The starting design was a largely helical minibinder of 65 residues, with no reliably predicted way of sitting on its target, a YqcC-like domain-containing protein from Gammaproteobacteria.

Target sequence: MSTKHQQLPLLLNALTTALRASNLWQIEQPSTSALASRQPFCIDTLSFAQWLQFIFIEKMQEMLKKNLALPTQISLCPMAEEAFKEKGNTAAELINVIADIDELLSGKREQHLYVR

Starting binder sequence: QLEEEEEELREELKRLREEQRKKLEKLAEEYGVEDPEFIYFIKMPKLAIKFYRVLKRYRRVKKAQ

Folding the sequences together gives this model.
């Protein structure tokens, strides 16, 4: 089992915690049509936080459960910085966790805000 | 003047959607992928960020009218 498969569950838990702490975790699931968007990150139907909660976390957990190959070209941090810039410091941990996921999977960390 | 800016942004969104469609077709041929969102997630974060920024500006311009 690779280091990525061992570490990613921990980072997905941290992402869930960070979304809740930033008041971005929602109880109500978006409509089926919203979740079926064919646009990048469902940008026409979902917020980036909703995409993280209902698409990204779910897909990554499915890949882990099925022991599938994980993505190796991912850079979510620039999108997170753009999407959460008006939340200020309340999104700092969220952005760091997202950058940790980028670094784990792709070996690259494109982070400009709240660097630890 | 806002109406002109709205039309320019609408045209930019149309161009970005066409670029997205072309890249999806190329990736589907290359990888045989069933999940287009997974393709974007793997390969095209920069296009998605550009899309997001243009869409956000468009919505702001529409709201200002």

All structures and binding effects described here were predicted by computation, and none is an experimental finding. Each variant was made from the best design so far, called the working design, and compared with it. Substitutions always refer to the binder.

## Variant 1: P36L

P36L left the binder's predicted hold on the target as it was. Replacing a loop proline with leucine frees the backbone and adds hydrophobic surface, but neither version had a dependable placement. The substitution was dropped.

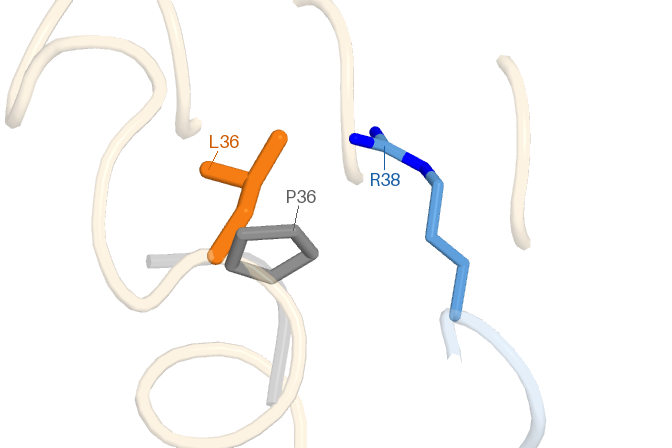
P36L near target R38, with the old side chain in gray, the new one in orange and the target in blue. Each close-up shows one of several predicted models, with close polar atoms joined by dashes; the description keeps to bonds found in a majority of the models.

## Variant 2: P45V

The P45V variant was predicted to bind about equally well. Valine removed a proline from the binder's third helix without giving the complex a definite arrangement, so the proline stayed.

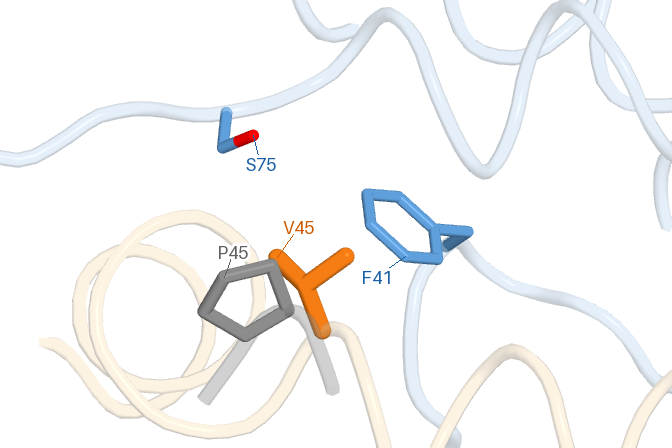
P45V with target F41 and S75.

## Variant 3: E37Q+K43A

The computed verdict on E37Q+K43A was unchanged binding. The pair removed a negative charge from the loop and a positive one from the second helix. The binder's position remained uncertain, and neither substitution was kept.

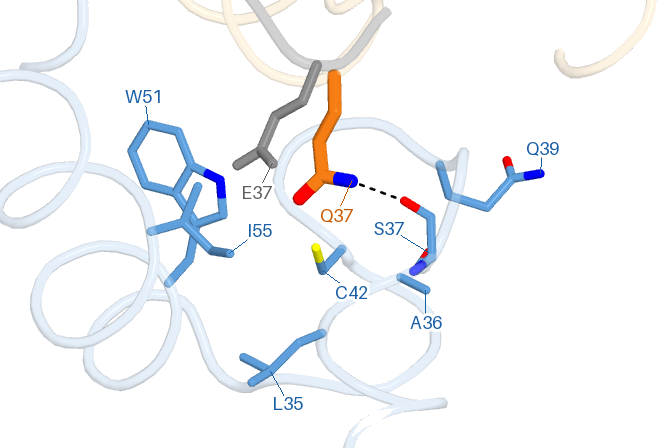
E37Q with target L35, A36, S37, Q39, C42, W51 and I55.

## Variant 4: K56R+A64K

K56R+A64K made the modelled grip neither tighter nor looser. Exchanging one basic side chain and adding another, both in the third helix, produced no trustworthy interface. Both were set aside.

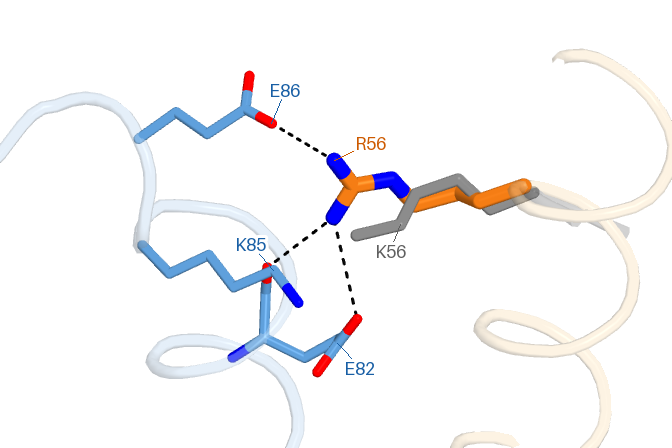
K56R with target E82, K85 and E86.

## Variant 5: F38M

The F38M variant was expected to bind much like the working design. The flexible methionine in the loop rested against target P71, where no contact could be assigned before. That brought no evident benefit, and phenylalanine was retained.

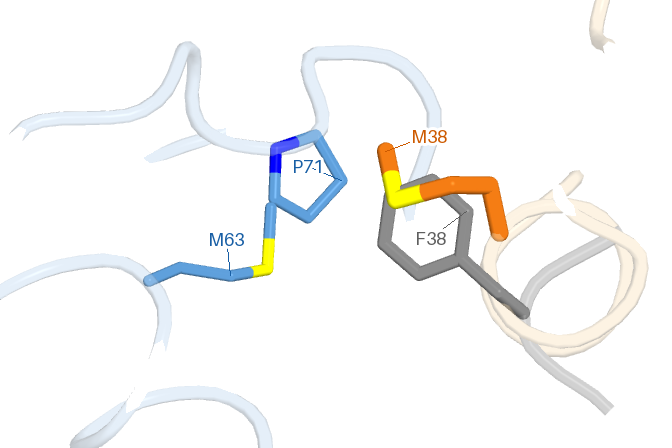
F38M with target M63 and P71.

## Variant 6: E37Q+A48M

For E37Q+A48M, the prediction was no real change in binding. In the loop, binder Q37 hydrogen-bonded to target W51 and the backbone of target S37, Q39, F41 and C42. In the third helix, binder M48 lay against target P40 and F41. Despite these newly defined contacts, the pair was not carried forward.

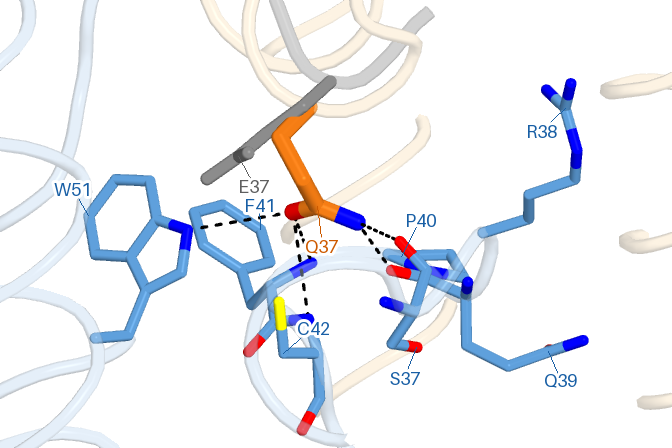
E37Q with target S37, R38, Q39, P40, F41, C42 and W51.

## Variant 7: E37D+F41L

E37D+F41L left the computed hold about the same. With a shorter acid in the loop and a smaller hydrophobic residue in the second helix, the binder still lacked a clear docking position. Both substitutions were discarded.

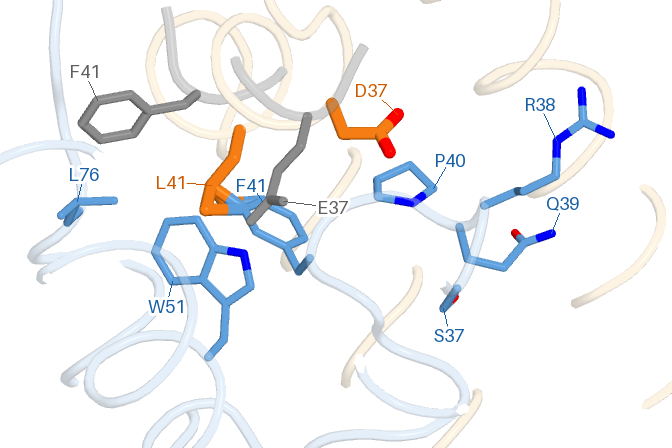
E37D+F41L with target S37, R38, Q39, P40, F41, W51 and L76.

## Variant 8: R53N

The R53N variant bound about equally in the model. A short, neutral amide replaced a long, positive side chain in the third helix, but there were no reliable contacts to compare. Arginine stayed.

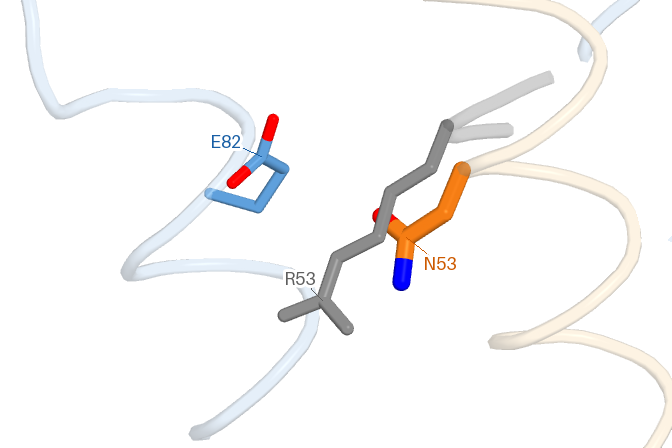
R53N with target E82.

## Variant 9: D35Y

The predicted verdict on D35Y was unaltered binding. The loop aspartate had no identifiable partner, whereas tyrosine leaned on target K59. Aromatic rings can lie favorably along lysine, but this contact apparently added little, and it was not adopted.

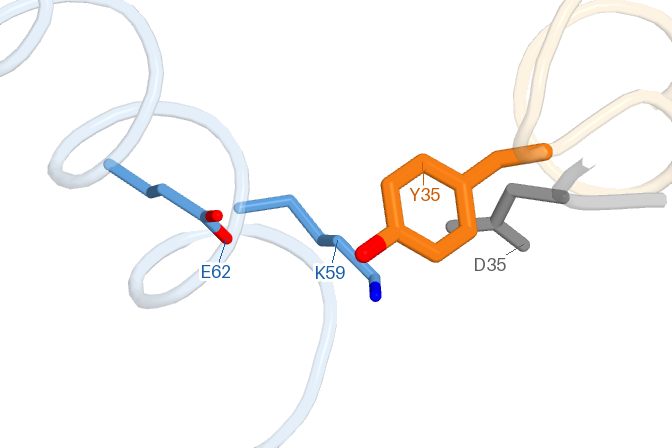
D35Y with target K59 and E62.

## Variant 10: Y40E

Y40E kept the expected hold where it was. Trading an aromatic ring for an acid in the second helix left the placement unresolved, so the starting sequence remained the working design. A tie between poorly placed binders says little about whether a residue matters.

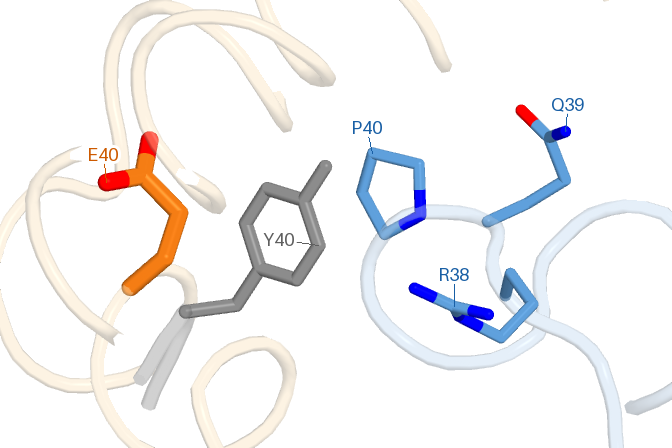
Y40E with target R38, Q39 and P40.

## Variant 11: I49V+L55Y

The I49V+L55Y variant was predicted to bind better. The third helix, previously without a dependable position, now set V49 against target P78, M79 and E82, and Y55 against target I43 and D44. The smaller valine may have fitted closer to the target helix, while tyrosine offered a broad ring with a polar tip to a partly hydrophobic, partly acidic loop. Neither was tested alone, so the credit belonged to the pair, which entered the working design.

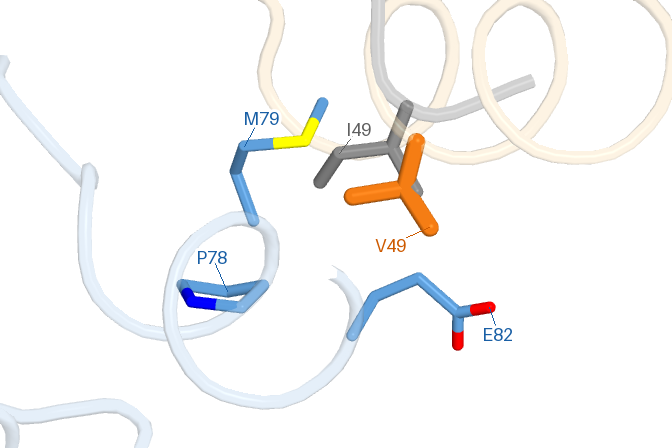
I49V with target P78, M79 and E82.

## Variant 12: E37Q

The modelled verdict on E37Q was reduced binding. Glutamate had only grazed target R38 and Q39. Glutamine hydrogen-bonded to target W51 and the backbone of target S37, Q39 and F41, and touched target C42 and I55. Binder P36 and Y40 also gained contacts.

However, binder F38 lost target F56, binder V49 lost target E82, and binder F51 lost target I43. The new polar bonds probably failed to repay the lost packing, and the substitution was rejected.

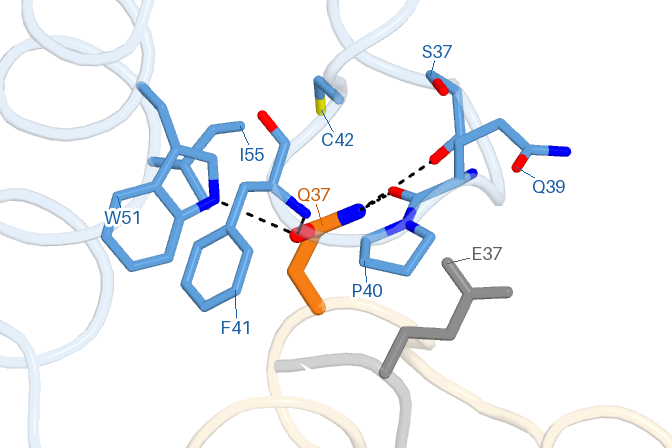
E37Q with target S37, Q39, P40, F41, C42, W51 and I55.

## Variant 13: R53Y

R53Y loosened the predicted hold. Arginine had formed a salt bridge from the third helix to target E82. Tyrosine still touched that glutamate and hydrogen-bonded to the backbone of target P78, but could not pair charges. Binder V49 and Y52 also parted from target E82 and A83, respectively. The positive charge seemed useful once the binder was seated, and arginine was kept.

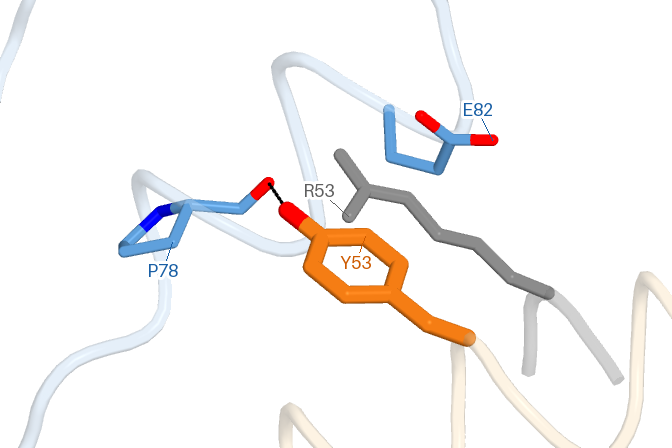
R53Y with target P78 and E82.

## Variant 14: A48M

The A48M variant was computed to bind better. Alanine in the third helix had scarcely reached target F41 and M79, whereas methionine nestled against target P40 and F41. Its longer, flexible side chain plausibly filled spare room beside this hydrophobic loop. A48M joined the working design, although it had shown no benefit alongside E37Q in the starting sequence.

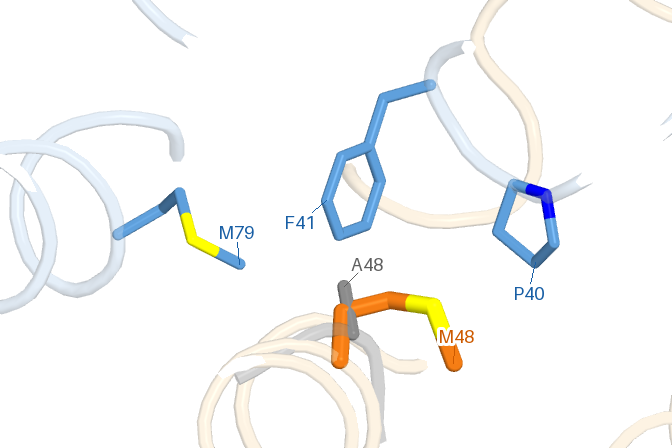
A48M with target P40, F41 and M79.

## Variant 15: E37Q+Y52F

The prediction for E37Q+Y52F was greatly reduced binding. In the working design, binder E37 now formed a salt bridge with target K59. Glutamine traded this for hydrogen bonds to target W51 and the backbone of target S37, Q39 and F41. In the third helix, binder F52 kept the tyrosine's contacts with target I43, M79 and E82, but lost target F41 and A83.

The binder shifted, its F38 leaving target F56 and M60, and its F41 losing a backbone hydrogen bond to target S75. This variant alone could not apportion the blame, and both substitutions were dropped.

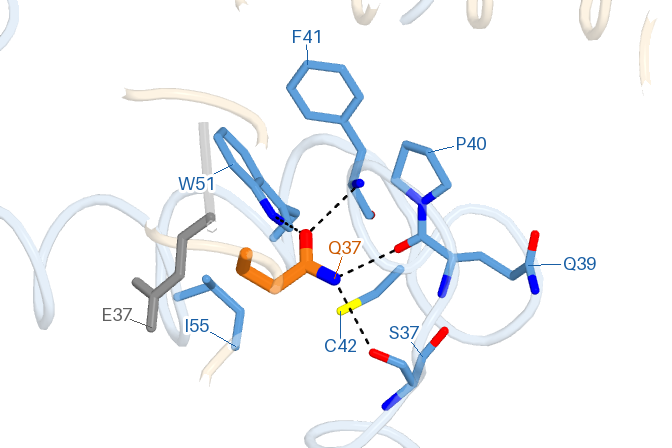
E37Q among target S37, Q39, P40, F41, C42, W51 and I55.

## Variant 16: E37Q

E37Q alone, now with binder M48 present, left the modelled hold far looser. Glutamine again exchanged the salt bridge to target K59 for the same hydrogen bonds, and the binder moved. Binder F41 gained target F56 and M60 but lost target L76 and the backbone bond to target S75, while binder F38 lost target F56.

A large loss therefore did not require Y52F. Glutamine seemed to draw a seated binder away from better packing, which would explain why it cost nothing before a defined interface existed. Glutamate stayed.

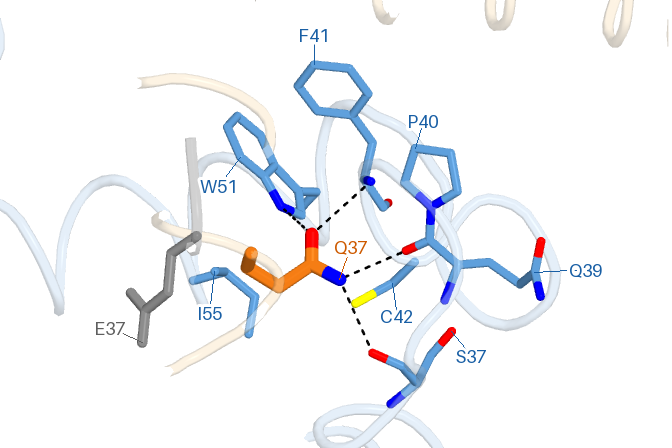
E37Q beside target S37, Q39, P40, F41, C42, W51 and I55.

## Variant 17: Q20I

The Q20I variant was predicted to bind far better. Glutamine in the first helix had merely brushed target P40, whereas isoleucine packed against it. A branched hydrocarbon probably suited the nonpolar proline ring better than an amide did, though this contact did not fully explain so large a gain. Q20I was kept.

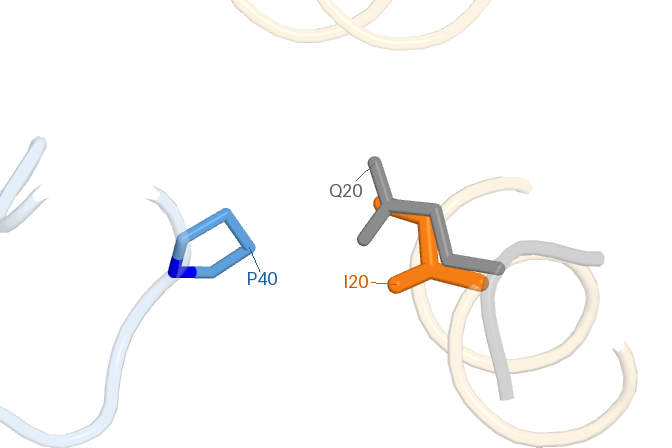
Q20I with target P40.

## What the target wants from a binder

The best design was Q20I+A48M+I49V+L55Y, with a confidently modelled interface and far better predicted binding than the start.

Final binder sequence: QLEEEEEELREELKRLREEIRKKLEKLAEEYGVEDPEFIYFIKMPKLMVKFYRVYKRYRRVKKAQ

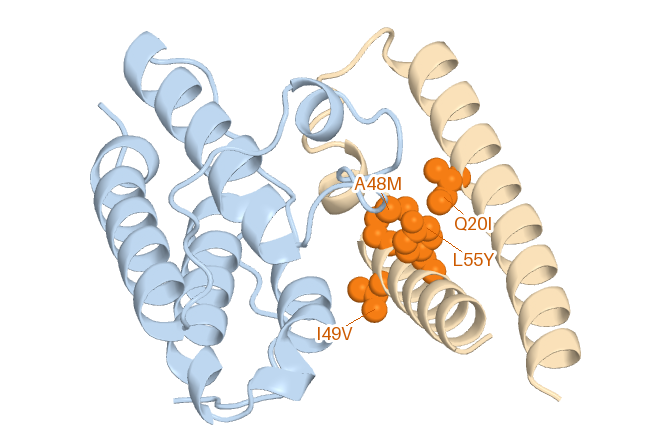
The whole final complex, with the target in pale blue, the binder in pale orange and side chains that differ from the start as orange spheres.

The predictions favored hydrophobic cover for the target loop carrying P40, F41 and I43. Binder I20 and M48 each helped as single substitutions, and the rings of binder Y40, F51, Y52 and Y55 lined the same loop. The compact binder V49, beneficial together with Y55, met the target helix at P78, M79 and E82.

Aromatic residues present from the start occupied a neighboring hydrophobic surface. Binder F38 contacted target W51, F56, K59, M60 and P71. Binder F41 contacted target F41, F48, W51, L76 and M79, and its backbone bonded to that of target S75. Binder I42 and P45 covered target Q73 to S75. Among the polar contacts, binder R17 hydrogen-bonded to target Q39, and binder R53 paired with target E82.

Once the binder was seated, the predictions favored keeping its positive arginine at 53 and its acidic glutamate at 37, and avoiding tyrosine and glutamine, respectively. Both replacements made new hydrogen bonds, but both came with lost packing elsewhere and weaker predicted binding.